# Mutating a nanobody against Porphyromonas structural protein P5

The target is structural protein P5 from Porphyromonas, possibly just one domain of it. The site combines helices with neighboring loops and offers charged, polar and aromatic side chains as well as exposed backbone.

Target sequence: MIKRNNPGNLRPSAQKWQGEITRQGDKYCEFATLEWGCRAMLKLLSTYRTKHKLTTVQGIITRWAPPTDGNDTPGYIRYVSKRLGVAAGAHLSSAQDVALARAMTKVETGQEVPIDVWERAQAMI

Starting nanobody sequence: QLQLVESGGGLVQAGGSMRLSCAASRNINGGIMGWHRQAPGKQRELVAKINGSSLTYADSVKGRFTISRDNTKNTVYLQMNSLKVEDTAVYYCAALRGRTVDDYWGQGTQVTVSS

Structure prediction before any mutation:
């Protein structure tokens, strides 16, 4: 079971995501369904690509989970790169968004979200 | 909640120097920090960014401004030399934040450069 339906451990922002039911003062987002949490994660990855020009495993994970937050950022990068079968500096397109999000969810939560849930979430964008 | 408080702004003659400070309410070492500015009627623009040992500057300030960090005081600085009237703006400190769309922003400090 994914805590708070939040596979990316997203933190609250000034505007709520669609499907977000986070209470005032919560440290992490909560979503009404797992599909809404997956959708928010995919949208944030898209924002990283389009607004911040982060298109590599290394770039994305360093921004997502910086070492100063107590993350093992190098280990996170290694796991995701190995799972995707790409070098940490290789350019990723939006075609890899679901695979990327699944790998990151395993690191964030220790659990897998089934591919059909990710596909439904992607269709909700 | 991370809080950022800018200080050091004010009135300065063209050609002068000024140092801005951004005090953070908690440890931000290894985080990505930056200074932005917004002149009247203009969009907010990046001035300088520090990411570990990597420094980035807007072309308009290269050679004149220096971003630095004092990890023992959780403070980021912007040293501004050879100031020009066009540097007049409200200067904002920002910290990039993971796992969200929002960054942390300070309230800003006014810098006014007179000729």
């Amino acid at each position: 079971m994914i805590k708070r339906n939040n596979p990316g451990n997203l933190r609250p922002s000034a505007q709520k995501w669609q499907g977000e039911i986070t209470r005032q003062g919560d440290k992490y987002c909560e979503f009404a369904t797992l599909e809404w949490g997956c959708r928010a994660m995919l949208k944030l990855l898209s924002t990283y690509r389009t607004k911040h020009k982060l298109t590599t495993v290394q770039g994305i994970i360093t921004r997502w989970a910086p070492p100063t937050d107590g993350n093992d950022t190098p280990g996170y990068i290694r796991y995701v790169s190995k799972r995707l079968g790409v070098a940490a500096g290789a350019h990723l397109s939006s075609a890899q968004d679901v695979a990327l999000a699944r790998a990151m969810t395993k690191v964030e939560t220790g659990q897998e979200v089934p591919i059909d849930v990710w596909e439904r979430a992607q269709a909700m964008i | 909640q991370l809080q950022l408080v800018e200080s050091g702004g004010g009135l300065v003659q063209a050609g002068g120097s000024m140092r801005l400070s951004c005090a953070a309410s908690r440890n931000i070492n290894g985080g990505i920090m930056g200074w932005h500015r917004q002149a009247p009627g203009k969009q907010r623009e990046l001035v300088a960014k520090i990411n570990g040992s990597s420094l980035t500057y807007a072309d308009s300030v290269k050679g004149r401004f220096t971003i630095s960090r004092d990890n023992t005081k959780n403070t980021v600085y912007l040293q501004m030399n050879s100031l020009k009237v066009e540097d007049t703006a409200v200067y904002y400190c920002a910290a990039l934040r993971g796992r969200t769309v929002d960054d942390y922003w300070g309230q800003g400090t006014q810098v006014t450069v007179s000729s």

Numbering runs sequentially along each chain, not by an antibody scheme. Every structure and binding effect here is a computed, presumably reasonable guess, not a measurement.

The starting binder engages through its CDR3 loop. Its L96 and D103 meet target R63, its R97, R99 and T100 gather around target R11, and its V101 and D102 lie against target S13, A14 and W17. Each variant is made from, and compared with, the best design so far, called the current lead.

## L96P

The predicted effect of L96P on binding is strongly favorable, and this variant becomes the current lead. In CDR3, leucine and proline both rest against target R63. Elsewhere, binder I32 gains contact with target T62, while binder D102 loses a hydrogen bond to the backbone of target A14. Because proline restricts backbone rotation, it may help by holding the loop in a suitable shape.

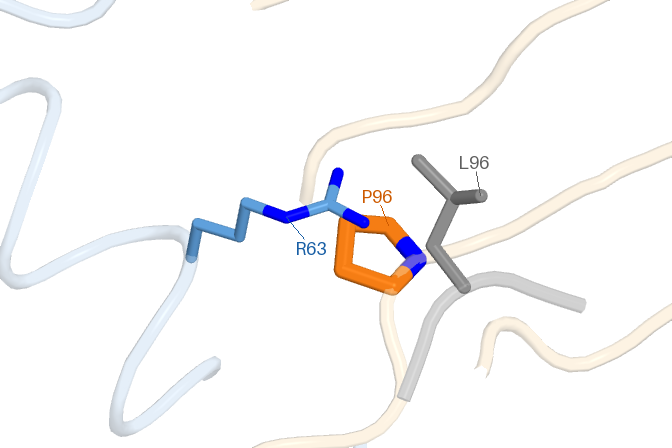
L96P beside target R63, with the old side chain in gray, the new one in orange and the target in blue. Throughout, dashed lines are the polar contacts of just the one model drawn; the description keeps to bonds found in a majority of the models.

## I28L

Should the binder carry I28L, its affinity is expected to fall, so I28 stays. Both isomers contact target T68 from CDR1, and binder D102 regains its bond to the backbone of target A14. These contacts do not explain the decline.

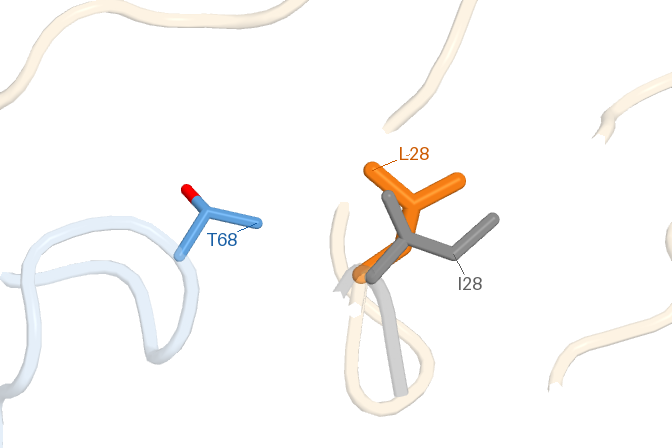
I28L beside target T68.

## R99L

With R99L, the model indicates a far poorer binder than the current lead. The CDR3 arginine forms a salt bridge with target E108 and a hydrogen bond with target N71. Leucine keeps the backbone hydrogen bonds to target R11 and W64 and much of the packing, but makes neither polar side-chain interaction. Binder R97 also loses its bond to the backbone of target P12. The charged tip of R99 probably matters most, and the arginine is kept.

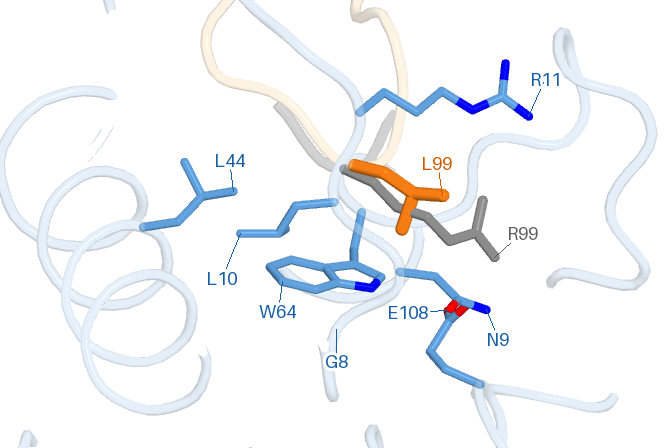
R99L among target N9, L10, R11, W64 and E108.

## N27H

Introducing N27H leaves predicted affinity about the same, and the mutation is not carried forward. Either residue only grazes target T68 from CDR1, which suggests that little depends on this side chain.

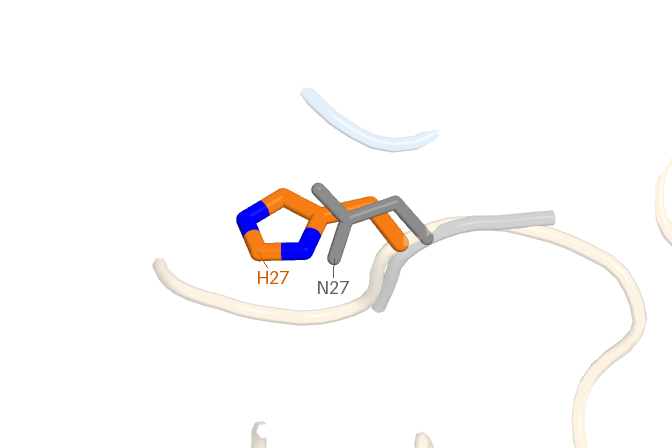
N27H, with no target residue near enough to be drawn.

## T100P

The computed effect of T100P is severely detrimental, so the current lead stands. In CDR3, threonine lies against target R11 and hydrogen-bonds to its backbone, whereas proline only brushes target L44, Y48 and R63. Neighboring contacts shift too, with binder R99 trading target A65 for L10 and binder D102 leaving target S13. Proline's rigid ring and missing amide hydrogen may distort this part of the loop.

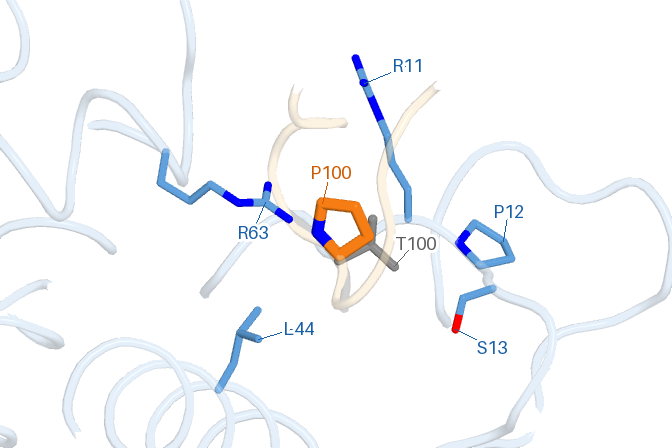
T100P with target R11, P12, S13, L44 and R63.

## V101D

If the binder carries V101D, its modelled affinity rises, and this variant becomes the current lead. Valine leans on target W17, while aspartate instead forms a salt bridge with target K51 and a hydrogen bond with target H52. A carboxylate plausibly suits this CDR3 position because it can engage both partners.

Binder L2, in the framework, also gains contact with target T68. Binder T100 gives up its bond to the backbone of target R11, but now touches target S13 and bonds through its own backbone to target Y48.

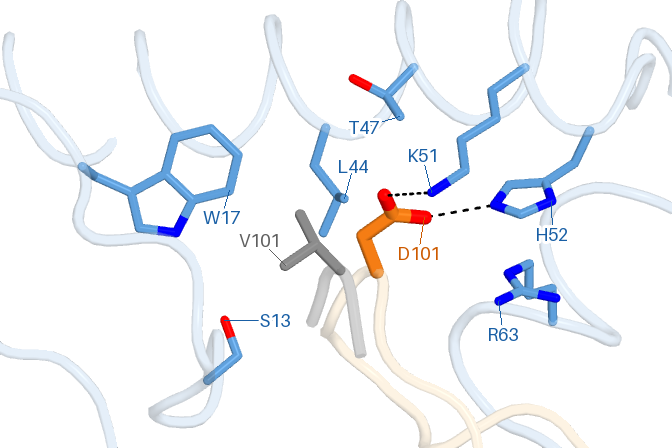
V101D with nearby target residues, including W17, K51 and H52.

## P96Q

P96Q is predicted to make a much weaker binder than the current lead, and proline stays. Glutamine still contacts target R63, but binder I32 loses target T62 and R63, and binder L2 loses target T68. Binder R99 also comes close to the like charge of target R11. Such scattered changes suggest that position 96 influences how the whole binder sits.

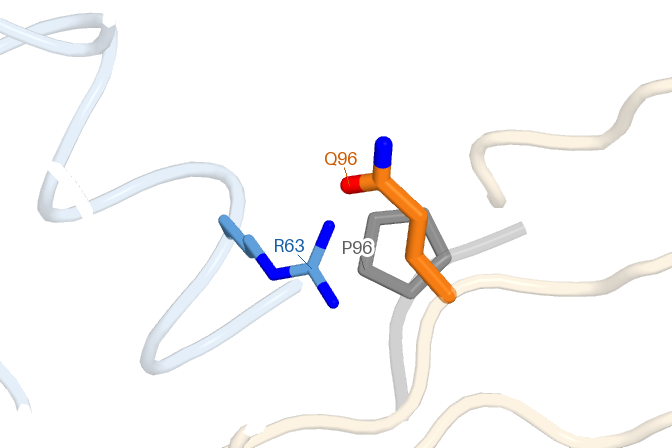
P96Q beside target R63.

## G31A

Introducing G31A raises predicted affinity, and the mutation joins L96P+V101D in the current lead. In CDR1, glycine scarcely reaches target T62 and P67, whereas alanine settles against P67. The added methyl group probably supplies a small nonpolar contact with that proline's ring.

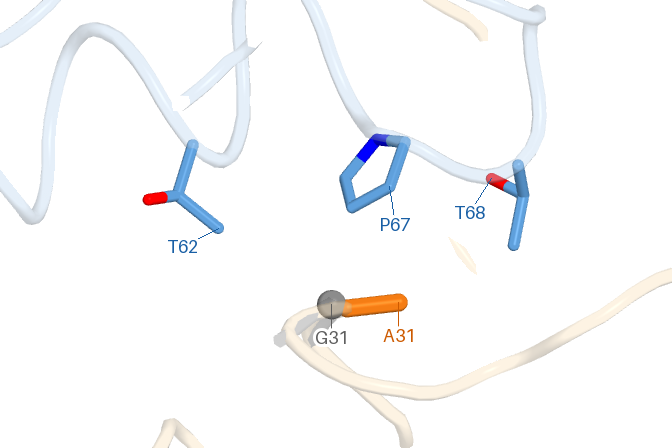
G31A with target T62, P67 and T68.

## P96N

The modelled effect of P96N is strongly unfavorable, and it is not kept. Asparagine stays against target R63 and adds a hydrogen bond to its backbone, while binder D101 gains a salt bridge to the same arginine. However, binder A31 leaves target P67, and the backbone of binder G98 loses its bond to target R11. The new polar contacts apparently cannot make up for the shape that proline imposes.

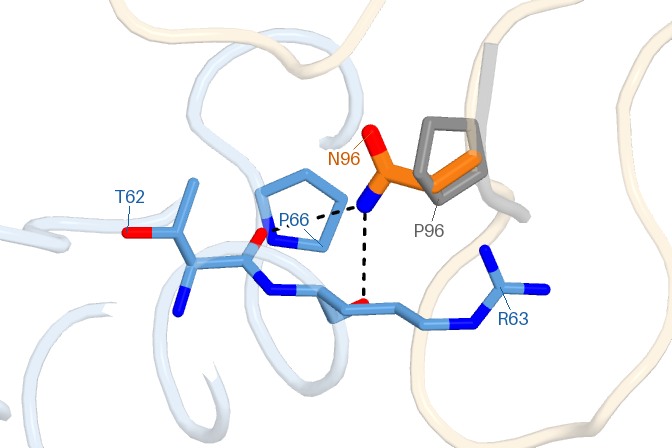
P96N with target T62, R63 and P66.

## T100F

Should the binder carry T100F, its computed affinity drops, so threonine remains. Phenylalanine preserves the contacts with target R11 and S13 and the backbone bond to target Y48, and also reaches target P12. Binder R97, however, loses its packing against target R11 and its bond to the backbone of P12. The bulky ring may displace R97, at a cost that outweighs separating the two positive charges.

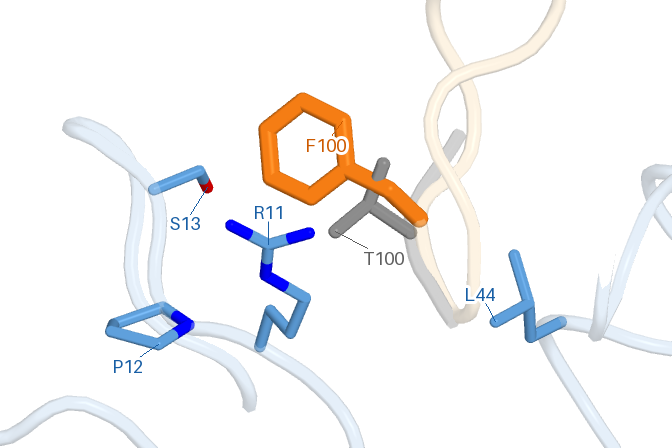
T100F with target R11, P12, S13 and L44.

## R26L

With R26L, the binder is predicted to be on par with the current lead, which stays in place. The CDR1 arginine skims target T68 and D69, and leucine skims only T68. Binder Y104 loses its hydrogen bond to target D69 at no evident cost, suggesting that this edge of the interface is tolerant.

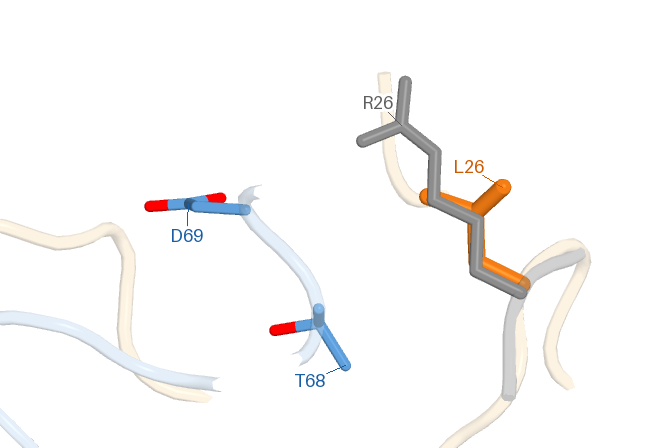
R26L near target T68 and D69.

## P96Y

Introducing P96Y sharply lowers expected affinity, and proline is again retained. Tyrosine contacts target R63, but binder L2, A31 and R97 lose their packing against target T68, P67 and R11, respectively. Binder D102 gains target S13, while binder R99 nears the positive charge of target R11. Every residue tried at position 96 touches target R63, so proline's advantage more likely lies in loop geometry.

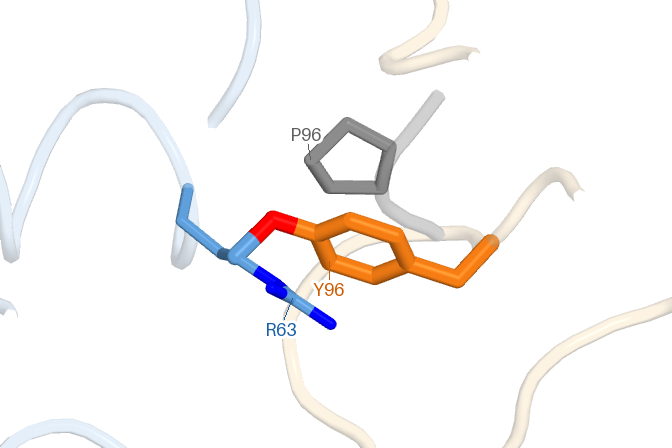
P96Y beside target R63.

## S53G

The predicted effect of S53G is neutral, and serine is kept. Neither residue makes a lasting target contact from this CDR2 position. Binder I32 picks up target L54 without a clear benefit.

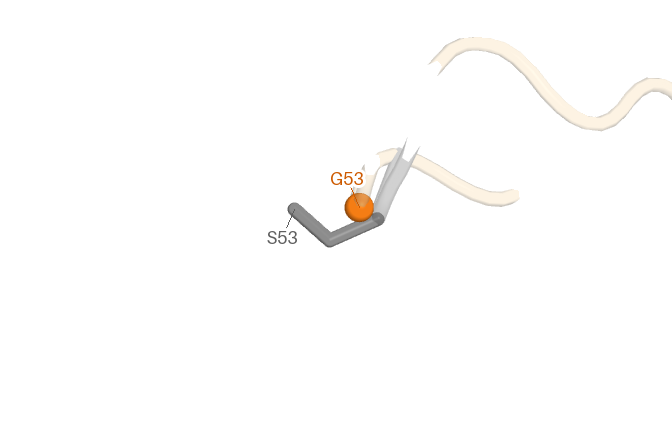
S53G, with no target residue close enough to be shown.

## D102S

If the binder carries D102S, its affinity is expected to hold steady, leaving the current lead unchanged. The CDR3 aspartate has only glancing contact with target S13, A14 and R63, and serine with S13 and R63. The negative charge appears dispensable here.

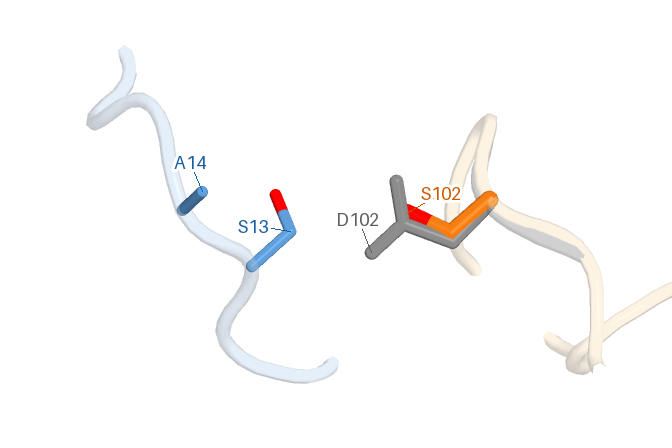
D102S near target S13 and A14.

## D102E

D102E gives a binder modelled as roughly equal to the current lead, and it is not adopted. The longer glutamate rests on target S13, hydrogen-bonds to the backbone of target A14 and bonds through its own backbone to target R63. These additions may bring little because polar groups must give up bonds to water to form them.

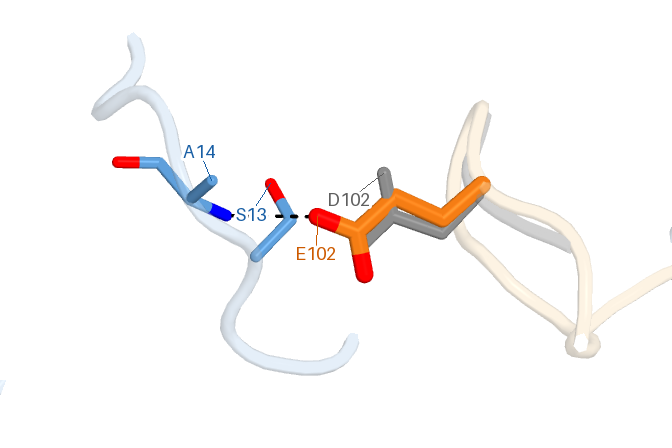
D102E near target S13 and A14.

## R26S

Introducing R26S maintains predicted affinity, and the current lead keeps its arginine. Serine replaces faint contacts with target T68 and D69 by a hydrogen bond to the backbone of T68. Charged, nonpolar and small polar side chains thus fare alike at binder position 26.

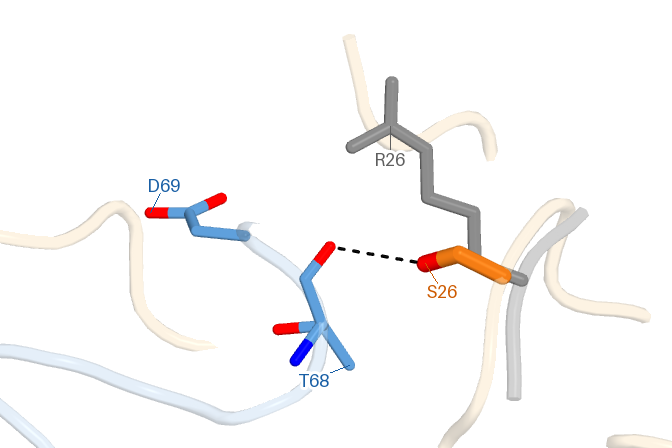
R26S near target T68 and D69.

## Y104R

The computed effect of Y104R is neutral, so tyrosine stays. At the end of CDR3, a hydrogen bond to target D69 becomes a salt bridge. Meanwhile, target R11 loses its packing with binder R97 and its bond to the backbone of binder G98. The gain and the losses may cancel.

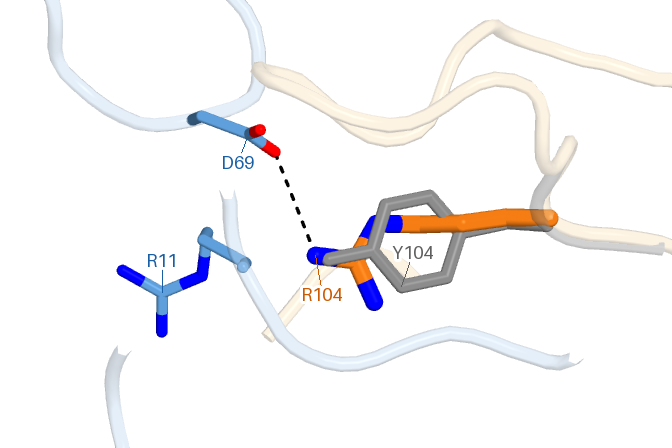
Y104R with target R11 and D69.

## T100D

Should the binder carry T100D, its modelled affinity stays about level, and the current lead is unchanged. Aspartate keeps the backbone bond to target Y48 but loses threonine's packing against target R11 and S13. Binder R97 trades its packing and charge proximity with target R11 for a bond from its own backbone. Binder R99 approaches that positive charge but gains a salt bridge with target D69, which loses its bond to binder G98. The loop seems to compensate by rearranging.

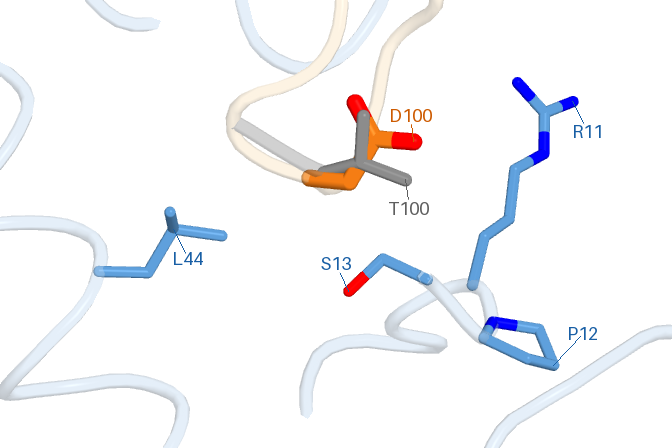
T100D with target R11, P12, S13 and L44.

## The best variant: G31A+L96P+V101D

The best design of the series carries G31A+L96P+V101D. It is predicted to bind far better than the starting nanobody, and its interface is modelled with confidence.

Final nanobody sequence: QLQLVESGGGLVQAGGSMRLSCAASRNINGAIMGWHRQAPGKQRELVAKINGSSLTYADSVKGRFTISRDNTKNTVYLQMNSLKVEDTAVYYCAAPRGRTDDDYWGQGTQVTVSS

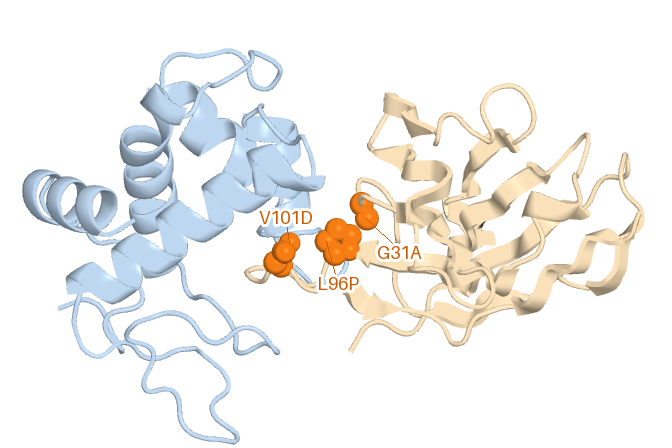
The final complex, with the target in pale blue, the binder in pale orange and the side chains of G31A+L96P+V101D as orange spheres.

## What this target wants from a binder

The predictions favor an interface carried by CDR3, with well-placed charges on a suitably shaped loop. Arginine at binder position 99 pairs with target E108 and N71, while its backbone bonds to target R11 and W64. Aspartate at 101 engages target K51 and H52. Proline at 96, against target R63, is strongly preferred over leucine, glutamine, asparagine and tyrosine. Binder D103 also forms a salt bridge with target R63, although no variant tests its importance.

CDR1 adds nonpolar support. The predictions prefer alanine to glycine at 31, against target P67, and isoleucine to leucine at 28. Binder I32, also untested, lies against target T62 and R63. Binder positions 26, 27, 53, 102 and 104 tolerate the substitutions tried, and extra polar contacts there bring no clear predicted gain.

At binder position 100, the predictions favor a small polar residue, either threonine or aspartate, over bulky phenylalanine. They argue most strongly against putting proline at 100, exchanging R99 for leucine, or replacing P96.